Reshaping a minibinder against a DUF721 protein

The target is a DUF721 domain-containing protein from unclassified Gammaproteobacteria.

Target sequence: MIMKKISSFIPKHLAKKSLLIGKFESYINQNFPKEIISEINVINISGSTLILGCKKSSFATLMRFEKDKYIHILKKNDFLDIDDIKIIVNT

Starting binder: PSIKEAREAKAAFKRESQELINGKYSEKEKRFRIKELVLAALAFSKKSELKRIKRVARKALRSGSSKMFKKNINKLLDLANSIVNRFIKEKSQ

Folding the sequences together gives this model.
Amino acid sequence: MIMKKISSFIPKHLAKKSLLIGKFESYINQNFPKEIISEINVINISGSTLILGCKKSSFATLMRFEKDKYIHILKKNDFLDIDDIKIIVNT
Amino acid sequence: PSIKEAREAKAAFKRESQELINGKYSEKEKRFRIKELVLAALAFSKKSELKRIKRVARKALRSGSSKMFKKNINKLLDLANSIVNRFIKEKSQ
Repeated sequence: MIMKKISSFIPKHLAKKSLLIGKFESYINQNFPKEIISEINVINISGSTLILGCKKSSFATLMRFEKDKYIHILKKNDFLDIDDIKIIVNT
Repeated sequence: PSIKEAREAKAAFKRESQELINGKYSEKEKRFRIKELVLAALAFSKKSELKRIKRVARKALRSGSSKMFKKNINKLLDLANSIVNRFIKEKSQ
């Protein structure tokens, strides 16, 4: 009996984006401060902008204040091409 | 996509939904799996169906209890199945 994984039905262009989002999630989990990792998730990538979700508006404000720090960490990875972060409060 | 692939996708949607409901996954794992289910359903969808399936998926992710999560995952499955059933009907005409 052949059981196909759900990912096998994803259109190829959308699968590439989903894989890229996963690479960002993995990199963030390894390189961002531990206190931040549990509060955020990658929502999307739009052009060169990484879109992050955050449950708490106070945390979002803190992250926006330190945006350049997080962009610097992300740019250390030669394969993750972004130049800005957008933070959305997603409650 | 073919009618055969659509039928296989429905079986995969059912399995994934059951795993989401019965499994003990982190919030991040749930988000990833729900996103994959939506993307797979989009292979069979029309533009007019995109807003609704994304809205239902967001409701599932915002569920505050396991009972509400189960309810919303079942709604997502019903919608994904309805999209695929419409696809099969149109393709067979």

Every structure and binding outcome here comes from computation, and nothing has been measured.

In round 1, what does A9I/E36I do to the starting binder, our first reference? Binder Ala9, in helix 1, touches target Phe9, while binder Glu36, in helix 2, lies against target Ile6 and Ile10.

Result: The pair is predicted to weaken binding greatly, and no reliable bound arrangement emerges. Branched isoleucines may fit poorly here, though neither replacement can be blamed alone.

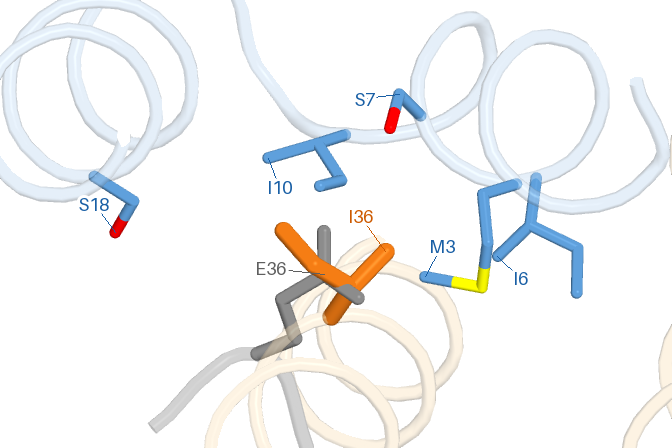
E36I near target Ile6, Ser7 and Ile10, with the old side chain gray, the new one orange and target residues blue. Throughout, dashed lines are the polar contacts of just the one model drawn; some don't hold up in repeat predictions, and the text doesn't count them.

How does E27K/E36I fare in round 2? Binder Glu27 only grazes target Lys55, and binder Glu36 meets target Ile6 and Ile10.

Result: The modelled interface deteriorates, and the binder's placement becomes uncertain. E36I is again a suspect, but the new lysine could also repel target Lys55.

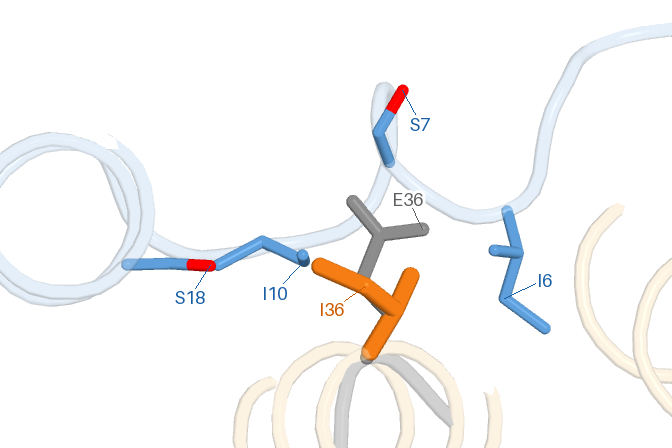
E36I overlaid on the reference pose, with target Ile6, Ser7, Ile10 and Ser18.

What about E8L/R31L in round 3? Binder Glu8 touches target Phe9 and forms a salt bridge with target Lys4, while binder Arg31 rests on target Asn41.

Result: This is expected to reduce affinity sharply. The complex cannot be modelled with confidence, perhaps partly because leucine cannot replace the salt bridge.

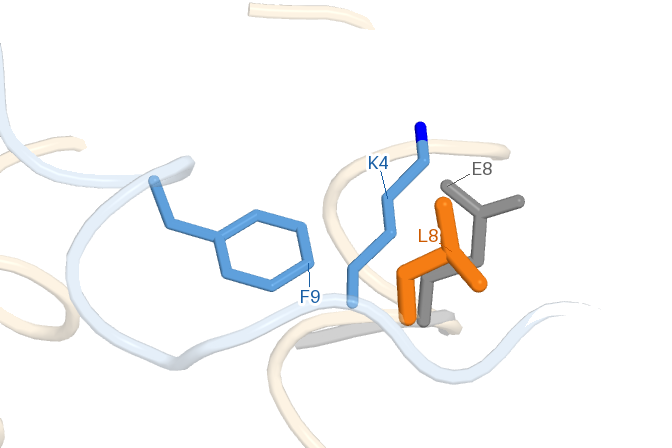
E8L overlaid on the reference pose, with target Lys4 and Phe9.

What follows from L39F/A40Y in round 4? Binder Leu39 contacts target Ile10 and Leu14, and binder Ala40 sits against target Ile6 and Phe9.

Result: The change is predicted to be strongly deleterious, leaving no dependable pose. A tyrosine may simply be too large for the space alanine occupies.

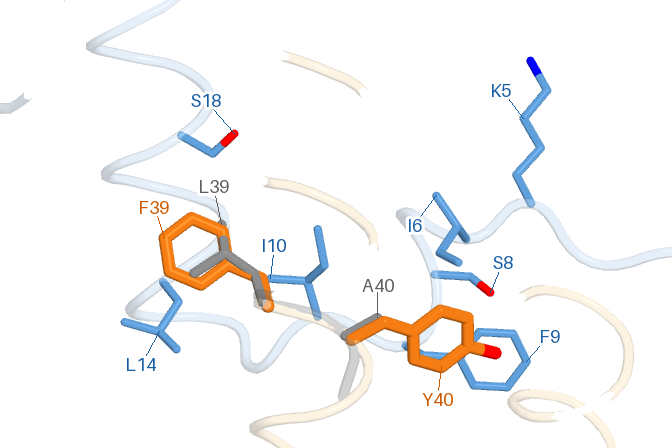
L39F/A40Y overlaid on the reference pose, with target Ile6, Phe9, Ile10 and Leu14.

In round 5, what is the effect of E16L/A40S? Binder Glu16, in helix 1, and Ala40 both touch target Ile6, and the alanine also meets target Phe9.

Result: Predicted binding weakens severely, with no clear docking arrangement. Burying serine's hydroxyl among nonpolar groups could be costly, although the leucine may contribute too.

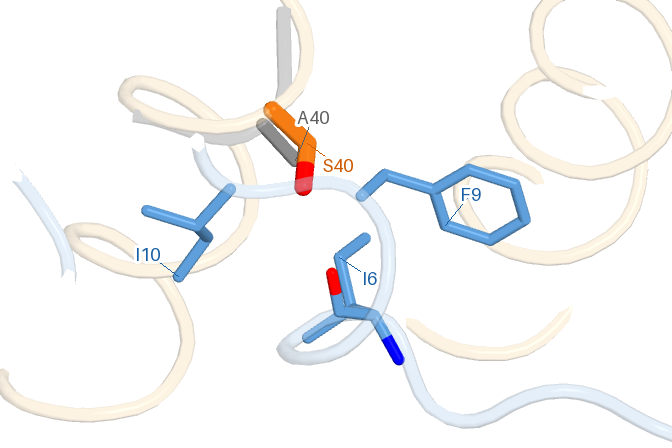
A40S overlaid on the reference pose, with target Ile6, Phe9 and Ile10.

Where does K28H/A40G lead in round 6? Binder Lys28, in helix 2, forms a salt bridge with target Glu25 and hydrogen bonds to target Asn29 and the backbone of Ile37 and Ile40. Binder Ala40 rests on target Ile6 and Phe9.

Result: The modelled interface deteriorates badly, and the binder has no trustworthy position. Histidine probably lacks lysine's reach and charge, while glycine removes a packing methyl group and may loosen the helix.

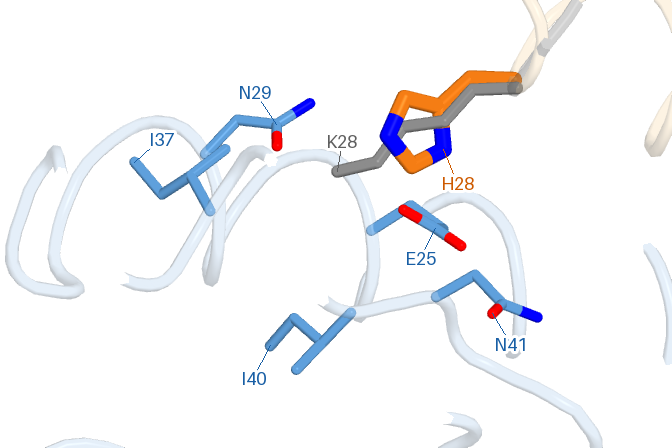
K28H overlaid on the reference pose, with target Glu25, Asn29, Ile37 and Ile40.

What does K35R/L61R do in round 7? Binder Lys35, in helix 2, hydrogen bonds to the backbone of target Ile43. Binder Leu61, in helix 3, has no consistent target contact.

Result: The pair is predicted to strengthen binding greatly, and this design becomes the reference. Binder Arg35 lies against target Ile21, binder Arg61 brushes target Thr91, and binder Lys28 loses its bond to target Asn29. These modest shifts do not readily explain so large a gain.

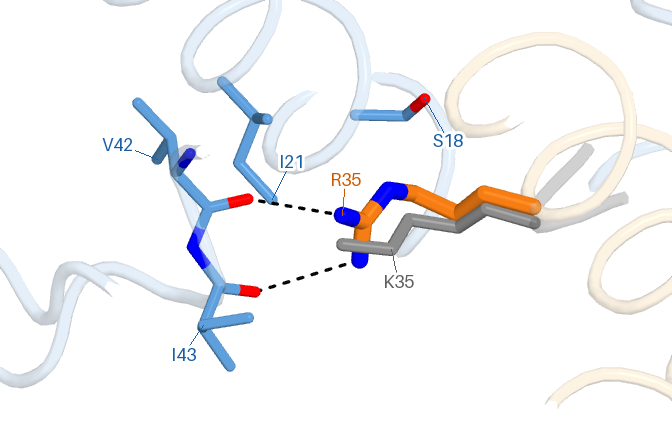
K35R with target Ser18, Ile21, Val42 and Ile43.

How does K28R/E36L compare in round 8? Binder Lys28 pairs with target Glu25, touches target Asn29 and Ile37, and bonds to the target backbone at Ile37 and Ile40. Binder Glu36 touches target Ile10.

Result: The replacements are expected to reduce affinity. Binder Leu36 reaches target Ile6 and Ile10, but binder Arg28 keeps only the salt bridge, and binder Arg31 leaves target Asn41. Arginine's broad tip may fit the backbone site less well than lysine's compact one.

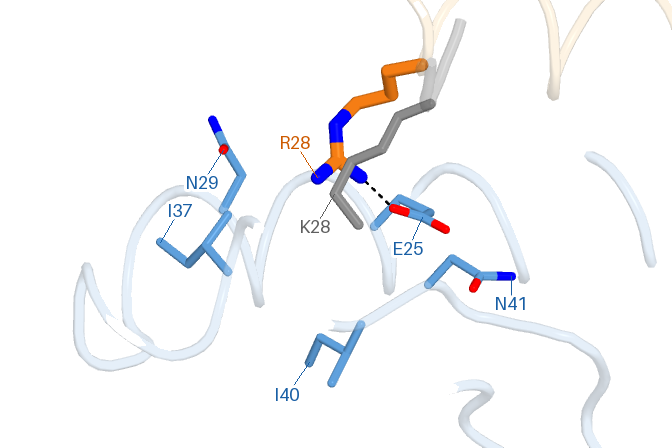
K28R with target Glu25, Asn29, Ile37, Ile40 and Asn41.

What happens with F32E/E36I/R62K/K89E in round 9? Binder Phe32 skims target Ser18 and Gly22, binder Glu36 touches target Ile10, and binder Arg62 grazes target Asn90 and Thr91. Binder Lys89, in helix 4, makes no lasting contact.

Result: The set is predicted to be highly deleterious. Neither new glutamate engages the target steadily, and binder Ile36 moves to target Ser7. Binder Lys62 and Arg35 gain hydrogen bonds to the target's Thr91 backbone and Ser18, respectively. However, binder Ala12 loses target Phe9 and binder Lys28 stops packing against target Ile37, so lost nonpolar contact may outweigh the new bonds.

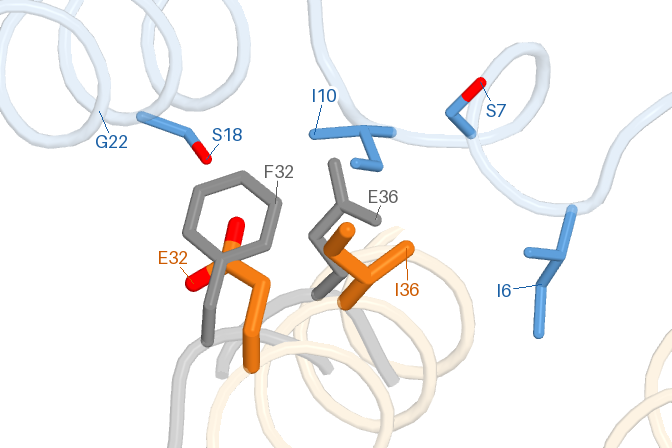
F32E/E36I with target Ile6, Ser7, Ile10, Ser18 and Gly22.

And R35N/A43G in round 10? Binder Arg35 rests on target Ile21, and binder Ala43, in helix 2, on target Pro11.

Result: Binding is predicted to weaken. Binder Asn35 has no stable partner and binder Gly43 hardly reaches the proline, though binder Glu36 regains target Ile6. Both replacements appear too short to maintain the packing.

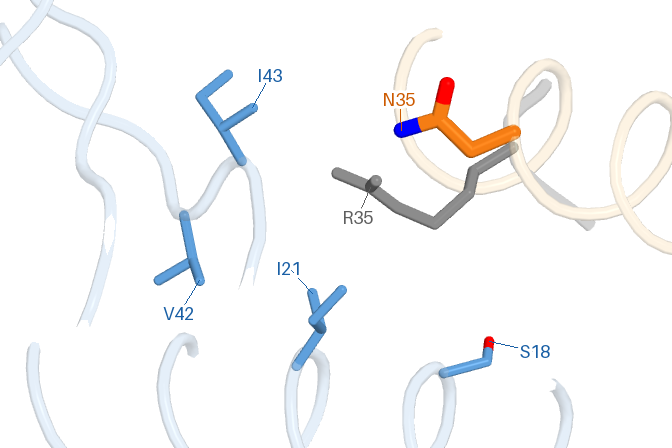
R35N with target Ser18, Ile21, Val42 and Ile43.

What comes of E8Q/R31Y/L39F/R62L in round 11? Binder Glu8 meets target Lys4 and Phe9, binder Arg31 touches target Asn41, and binder Leu39 contacts target Ile10 and Leu14. Binder Arg62 skims target Asn90 and Thr91.

Result: The modelled interface improves, and all four replacements enter the reference. Binder Gln8 and Tyr31 keep the old neighbours, minus the salt bridge. Binder Phe39 adds target Ser18, binder Leu62 settles on target Asn90, and binder Leu42 gains target Leu14, while binder Lys28 loses target Ile37. Broader packing is a plausible cause, and the tolerance of phenylalanine points toward A40Y as the problem in round 4.

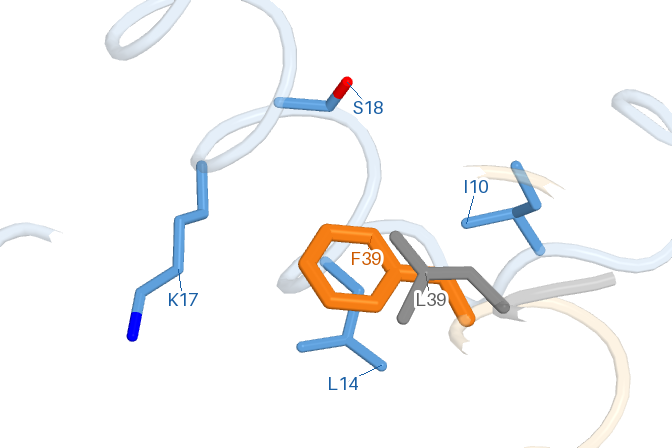
L39F with target Ile10, Leu14, Lys17 and Ser18.

In round 12, how does R15W/F39Y/A40F/F44L perform? Binder Arg15 touches target Met3, and binder Phe39 covers target Ile10, Leu14 and Ser18. Binder Ala40 meets target Ile6 and Phe9, the latter also grazed by binder Phe44.

Result: A large loss of affinity is expected, and no convincing complex forms in the model. Crowding at binder position 40 is again plausible, but four replacements obscure the cause.

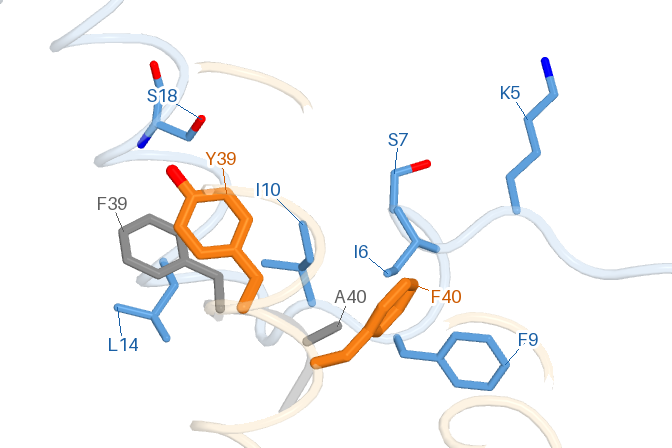
F39Y/A40F overlaid on the reference pose, with target Ile6, Phe9, Ile10 and Leu14.

What does Q8T/R15P/E16N/K28R bring in round 13? In binder helix 1, Gln8 touches target Lys4 and Phe9, Arg15 touches target Met3, and Glu16 touches target Ile6. Binder Lys28 bonds to target Glu25, Asn41 and the Ile40 backbone.

Result: The set is predicted to weaken binding drastically, leaving the docking unresolved. Proline may disrupt helix 1, on top of any cost from replacing the lysine.

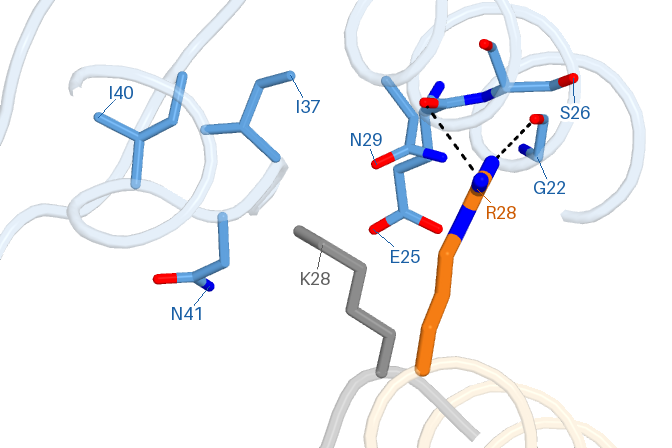
K28R with target Glu25, Asn29, Ile37, Ile40 and Asn41.

How about R15L/K28E/A43L/F44V in round 14? Binder Arg15 contacts target Met3, and binder Lys28 bonds to target Glu25, Ile40 and Asn41. Binder Ala43 sits on target Pro11, and binder Phe44 brushes target Phe9.

Result: The modelled interface deteriorates severely, with no credible placement. Glutamate would probably repel target Glu25, and leucine might crowd target Pro11.

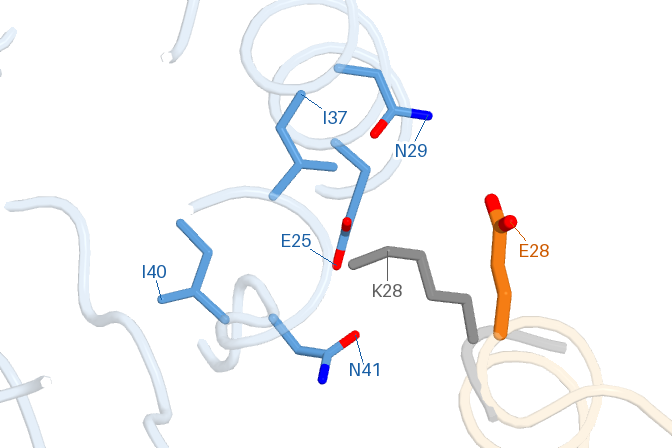
K28E overlaid on the reference pose, with target Glu25, Ile40 and Asn41.

What is the effect of Q8Y/Y31Q in round 15? Binder Gln8 lies against target Lys4 and Phe9, and binder Tyr31 against target Asn41.

Result: The pair is expected to enhance affinity and joins the reference. Both positions keep their partners, and binder Tyr8 adds target Ile2. Binder Arg35, Arg58 and Leu62 gain target Ser18, Ile88 and Gly53, respectively. The ring's wider coverage may help, though its share is not isolated.

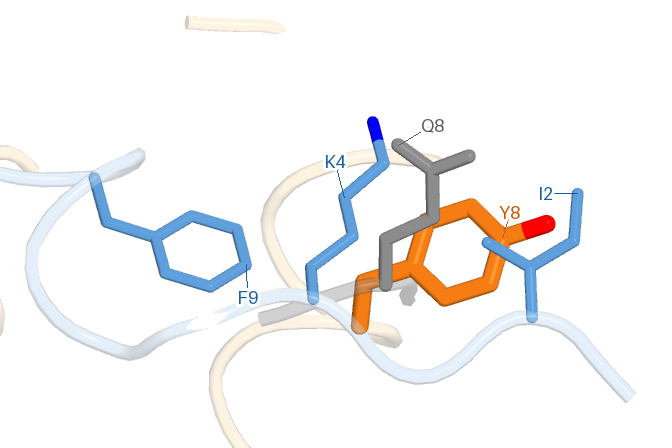
Q8Y with target Ile2, Lys4 and Phe9.

In round 16, what does K28R/Q31F do? Binder Lys28 pairs with target Glu25 and bonds to the target Ile40 backbone, while binder Gln31 touches target Asn41.

Result: The change is predicted to be strongly deleterious. The binder shifts, neither new residue holds a contact, and the recent gains at binder positions 35, 58 and 62 disappear. The lysine may help hold the whole binder in register.

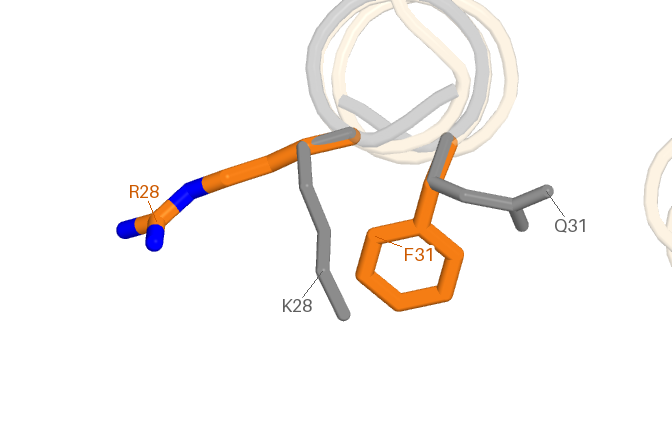
K28R/Q31F, with the earlier binder overlaid on the new pose and no target residue close enough to draw.

The best design comes from round 15. It carries E8Y/R31Q/K35R/L39F/L61R/R62L relative to the start and is predicted to bind far more strongly.

Final binder: PSIKEARYAKAAFKRESQELINGKYSEKEKQFRIRELVFAALAFSKKSELKRIKRVARKARLSGSSKMFKKNINKLLDLANSIVNRFIKEKSQ

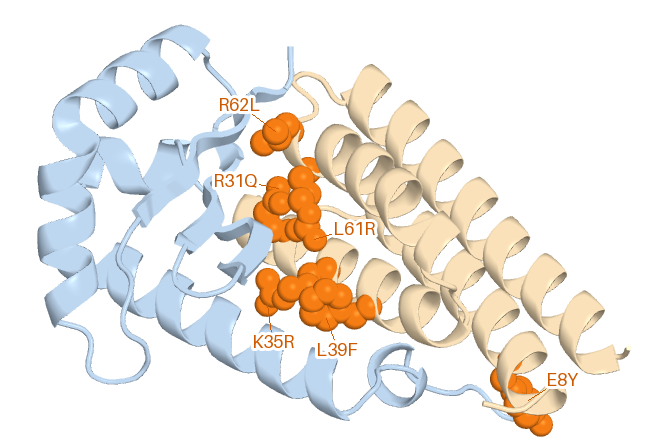
The final complex, with the target pale blue, the binder pale orange and side chains that differ from the start as orange spheres.

The predictions favor a binder that covers the target's nonpolar Ile6, Phe9, Ile10, Pro11 and Leu14 with a mix of small and large side chains. Binder alanines at 9, 12, 40 and 43 sit close against this patch, joined by Phe13, Leu37 and Leu42, while aromatic Tyr8 and Phe39 extend the coverage. Binder Glu16 and Glu36 pack here too, and no variant making either nonpolar improved the prediction.

Elsewhere, the models favor binder Lys28 linking target Glu25 to the target Ile40 backbone, a long Arg35 reaching target Ser18 and Ile21, and Arg61 and Leu62 against the target's strands. Binder position 31 appears more tolerant, touching target Asn41 as arginine, tyrosine or glutamine. Because replacements always came in groups, each preference is an inference, but the predictions argue against replacing binder Lys28 or Ala40, shortening binder Arg35, or putting proline or glycine into the contacting helices.